The target is the CRISPR system Cascade subunit CasB from Nocardiopsaceae.

Target sequence: MTQPPTNESRTDLETAVGAAVDRRVGSLQGGYIADTSSAVSALAQLRGGAGKLPHDTPELWGLTCDIADYTRPGWSEEDEKQADTAVHIALTLYALHQQSHREHRMHQRPSRNNGRPRNHDVGRAVRALMSGPEIDEPLRQRLVQAGKATSVATLAFRLRGIVQLLRRDAIPLDYGLLADHLFMWQRPGGRGRVRAAWGRGFTAHRPAPSGDPADTDSDAETEADSESAHPTK

Starting nanobody, numbered sequentially along the chain: QVKLEESGGGLVQAGGSLRLSCAASGRTSSIYFNGWFRQTPGKERELVAAISTSRNKIHYADSVKGRFTISRDNAKSTVYLQMNSLKPEDTAVYYCAAILSGEFHFYWGPGTQVTVSS

All structures and effects on binding are computed predictions, and none has been tested experimentally.

The first mutant changes binder tyrosine 32 to asparagine, phenylalanine 33 to tryptophan and phenylalanine 104 to leucine. In CDR1, Tyr32 touches target Gly62 and Asp66, and Phe33 touches Trp61 and Gly62; in CDR3, Phe104 lies against target Arg24, Ser27, Leu28, Ser38 and Ala39. The mutant ranks far worse than the starting design. It has no reliable modeled placement, and no single mutation can be blamed.

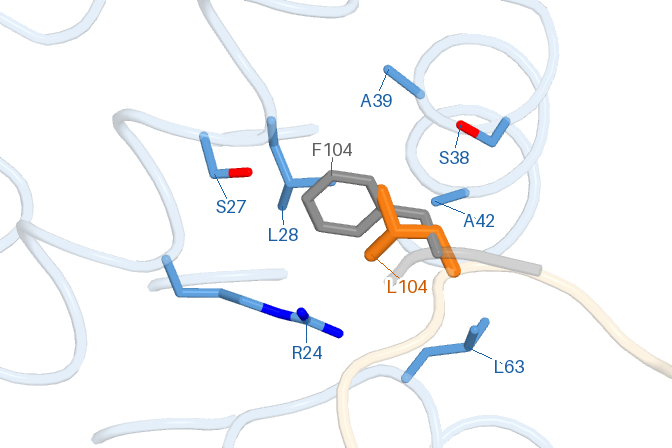
Phenylalanine 104 to leucine near target Arg24, Leu28 and Ser38, with the old side chain gray, the new one orange and target residues blue. The close-ups each come from a single predicted structure, whose polar contacts are dashed; the text counts only contacts that most of the models share.

Isoleucine 58 to leucine alters a CDR2 residue that only grazes target Trp61. This mutant ranks better and becomes the incumbent. Leu58 is just as peripheral, while binder Ala50 gains contact with Trp61 and binder Phe104 loses target Ala39, so the benefit is probably indirect.

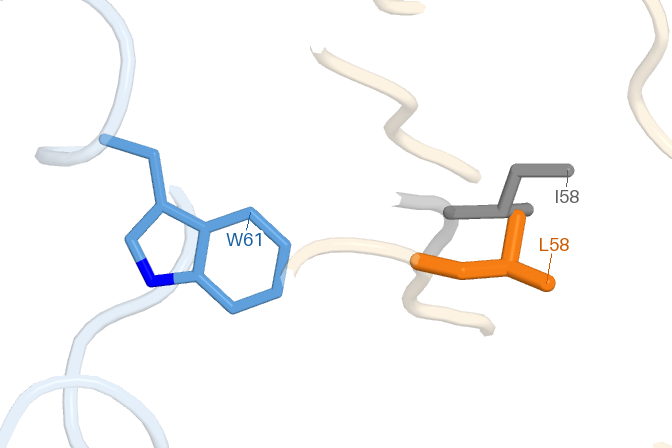
Isoleucine 58 to leucine beside target Trp61.

Lysine 57 to tyrosine replaces a CDR2 side chain resting against target Trp61 and Asp84. The result ranks far worse. Tyr57 keeps both contacts and adds a hydrogen bond to Asp84, which leaves the decline unexplained.

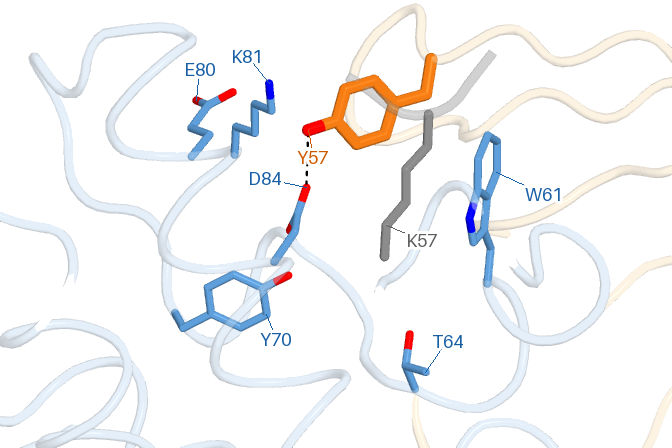
Lysine 57 to tyrosine near target Trp61, Lys81 and Asp84.

The next mutant combines lysine 57 to tyrosine, leucine 58 to isoleucine and phenylalanine 104 to tyrosine. In the incumbent, Lys57 meets target Trp61 and Asp84, Leu58 brushes Trp61, and Phe104 covers the target patch around Leu28 and Ser38. The combination ranks far worse. Its placement is too uncertain to suggest a cause.

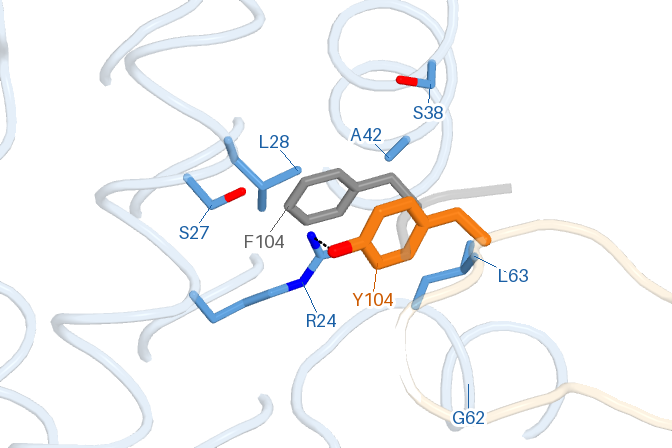
Phenylalanine 104 to tyrosine near target Arg24, Leu28 and Leu63.

Phenylalanine 33 to leucine comes together with serine 54 to glycine and asparagine 56 to glycine. Phe33 touches target Trp61 and Gly62, Ser54 touches target Ile67 and hydrogen-bonds to Asp84, and Asn56 meets target Lys81 and the Glu77 backbone. This mutant ranks far worse, with no dependable binding geometry. The glycines may loosen CDR2, although their effect cannot be separated from the loss of the ring.

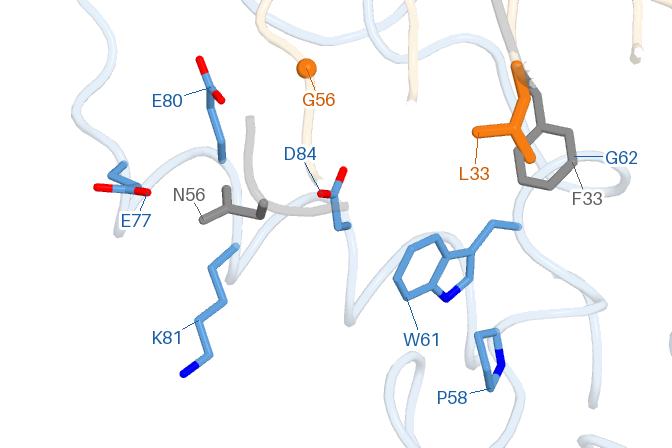
Phenylalanine 33 to leucine and asparagine 56 to glycine, overlaid on the incumbent's pose near target Trp61, Glu77 and Lys81.

Serine 52 to leucine enlarges a CDR2 residue that has no persistent target contact. It ranks worse. Leu52 reaches target Cys65, but binder Arg55 loses its salt bridge to target Glu80, a loss that may outweigh the added packing.

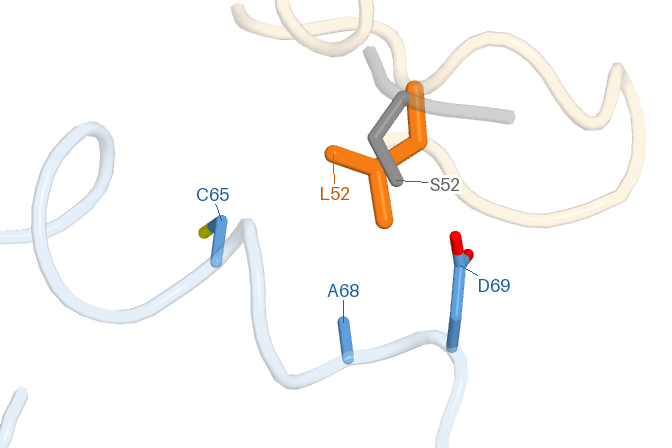
Serine 52 to leucine near target Cys65, Ala68 and Asp69, with the incumbent overlaid on the mutant's pose.

With alanine 50 to histidine, a polar ring replaces a methyl group that touches target Trp61. The mutant ranks far worse. His50 still meets Trp61 and hydrogen-bonds to the target Pro58 backbone, but binder His59 loses Trp61 and binder Tyr32 loses target Cys65. The larger side chain plausibly crowds its neighbors.

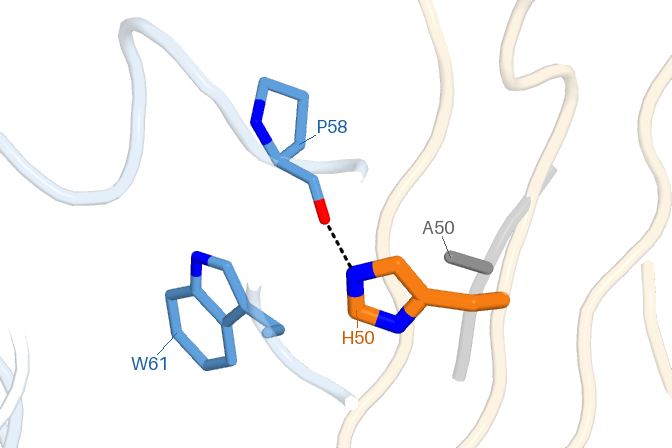
Alanine 50 to histidine beside target Pro58 and Trp61.

Serine 54 to asparagine changes the residue that contacts target Ile67 and hydrogen-bonds to Asp84. Against the incumbent, it ranks far worse. Asn54 touches target Ala68 instead, and binder Tyr32 loses its hydrogen bond to the target Gly62 backbone, suggesting that the amide fits poorly in serine's place.

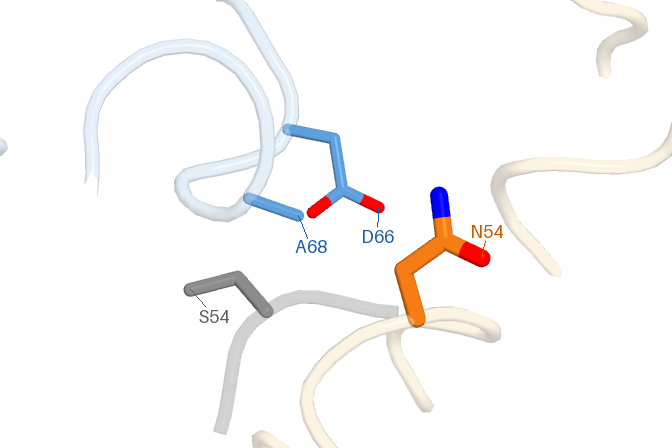
Serine 54 to asparagine near target Asp66 and Ala68, with the incumbent overlaid on the mutant's pose.

Tyrosine 32 to asparagine, made alone, replaces a residue that hydrogen-bonds to the target Gly62 backbone and lies against Gly62, Cys65 and Asp66. This design ranks worse. Asn32 only skims Gly62 and Asp66, and binder Arg55 switches its salt bridge from target Glu80 to Asp84. In this pose, asparagine seems too short to stand in for the ring.

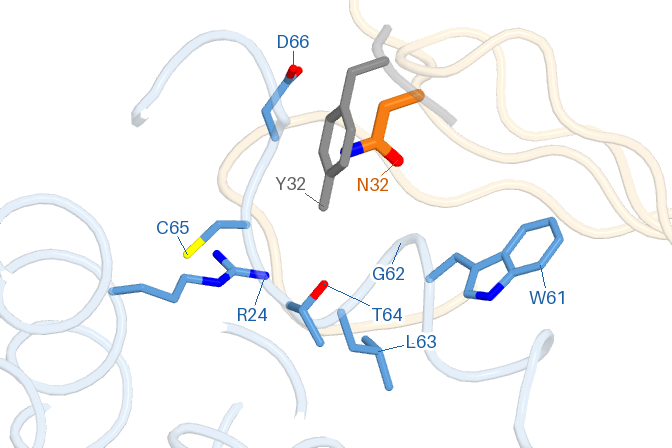
Tyrosine 32 to asparagine near target Gly62, Cys65 and Asp66.

Serine 54 to arginine puts a long, positive side chain where serine meets target Ile67 and Asp84. The mutant ranks worse. Arg54 makes only glancing contact with those residues and target Asp66, while binder Tyr32, Ala50 and Ile99 each lose packing. Its bulk apparently costs more than the nearby negative charges repay.

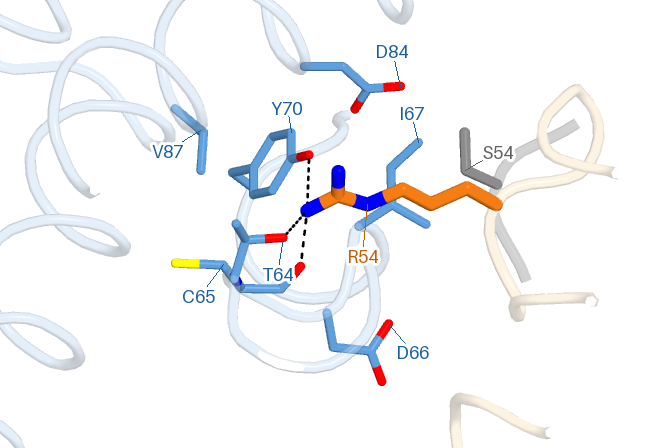
Serine 54 to arginine near target Asp66, Ile67 and Asp84.

Another mutant joins tyrosine 32 to asparagine, asparagine 56 to glycine and phenylalanine 104 to leucine. The original residues contact the target around Gly62, Lys81 and Leu28, respectively. Together, the mutations rank far worse. The binder shifts, with Asn32 hydrogen-bonding to target Asp66, Gly56 making no lasting contact and Leu104 losing target Arg24 and Ser27. These losses may contribute, but their shares are unresolved.

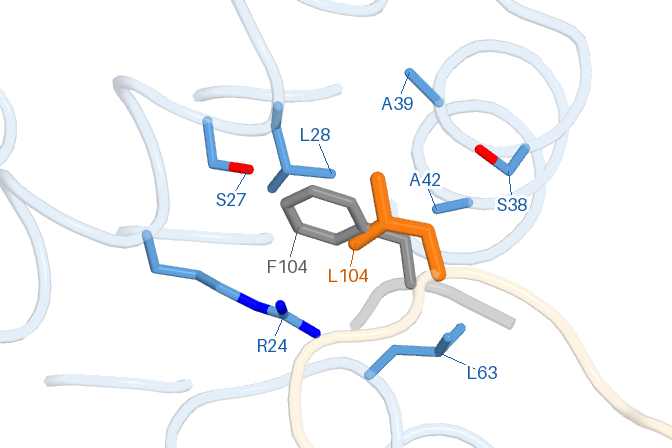
Phenylalanine 104 to leucine near target Leu28, Ser38, Ala39 and Ala42.

Serine 52 to leucine, lysine 57 to tyrosine and phenylalanine 104 to tyrosine are then combined. Beforehand, Ser52 has no stable partner, Lys57 touches target Trp61 and Asp84, and Phe104 sits against target Arg24 and the Leu28 patch. The mutant ranks far better, and all three mutations pass into the incumbent. In a shifted pose, Leu52 and Tyr57 both meet target Trp61, and Tyr57 also touches target His55 and Lys81 and hydrogen-bonds to Asp84. Tyr104 lies against target Arg24, Leu63 and Cys65 and bonds to the Asp66 backbone, while binder Arg55 adds a salt bridge to Asp84. Each mutation has already appeared in a poorer mutant, so the gain probably depends on their jointly supporting the new pose.

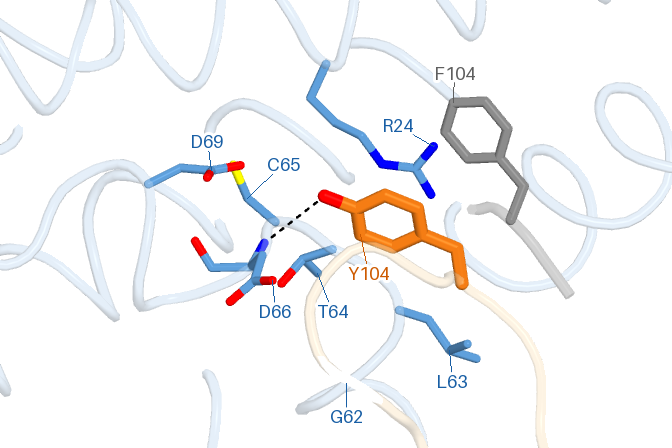
Phenylalanine 104 to tyrosine near target Arg24, Leu63, Cys65 and Asp66.

Phenylalanine 33 to tryptophan enlarges a ring that now contacts only target Trp61. The ranking is essentially unchanged, and the incumbent keeps Phe33. Trp33 retains that contact and hydrogen-bonds to the target Pro58 backbone, a gain perhaps offset by binder Tyr32 losing target Asp66.

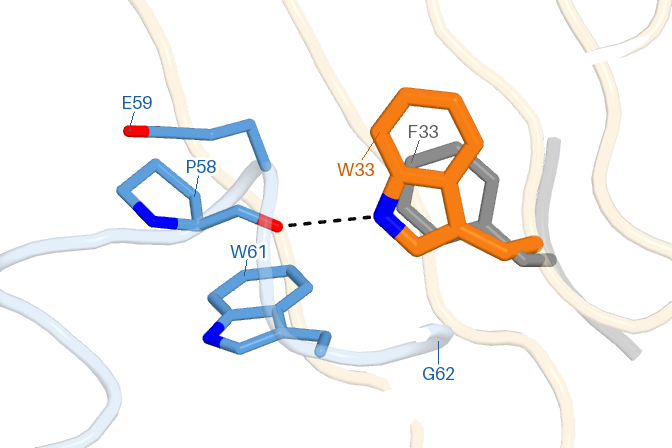
Phenylalanine 33 to tryptophan near target Pro58 and Trp61.

Tyrosine 32 to asparagine is repeated in the current incumbent, where Tyr32 hydrogen-bonds to the target Gly62 backbone and touches Gly62, Asp66 and Ile67. Here it ranks better and is kept. Asn32 merely brushes Ile67, so its contacts do not account for the gain. Possibly the ring is dispensable once binder Tyr104 engages the same stretch of the target.

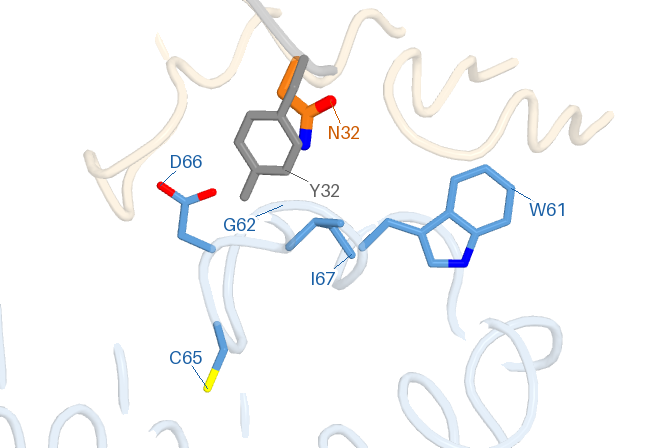
Tyrosine 32 to asparagine near target Gly62, Asp66 and Ile67.

This last mutant is the best overall, carrying Asn32, Leu52, Tyr57, Leu58 and Tyr104. It ranks far better than the starting design, and its interface is predicted with confidence.

Final sequence: QVKLEESGGGLVQAGGSLRLSCAASGRTSSINFNGWFRQTPGKERELVAAILTSRNYLHYADSVKGRFTISRDNAKSTVYLQMNSLKPEDTAVYYCAAILSGEYHFYWGPGTQVTVSS

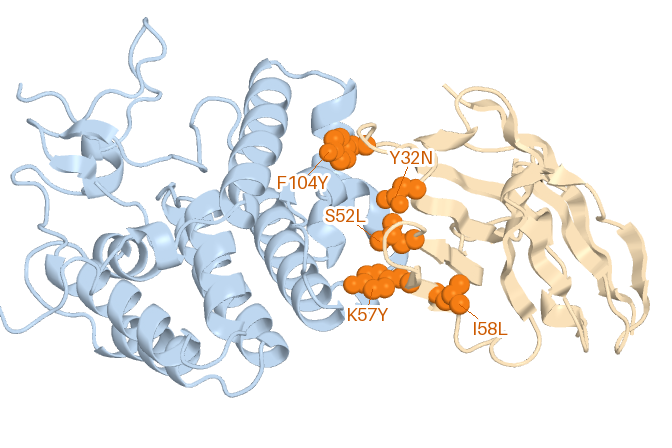
The final complex, with the target pale blue, the binder pale orange and side chains that differ from the start as orange spheres.

Against CasB, the predictions favor a binder that surrounds target Trp61 with aromatic and hydrophobic side chains, here Phe33, Leu52, Tyr57 and His59; tryptophan serves about equally at position 33. The target's acidic patch is met by binder Arg55, which forms salt bridges with Glu80 and Asp84, and by a hydrogen bond from Tyr57. In CDR3, Ile99, Tyr104 and Phe106 cover target Leu63, while Gly102 and Tyr104 hydrogen-bond to target Asp66.

Binder Leu52, Tyr57 and Tyr104 are favored as a set alongside Leu58, and Asn32 helps only in that setting. The predictions argue against introducing Leu52 or Tyr57 alone, replacing the small Ala50 or Ser54 with the larger residues tried, and using the combinations that put glycine in CDR2 or leucine at position 104.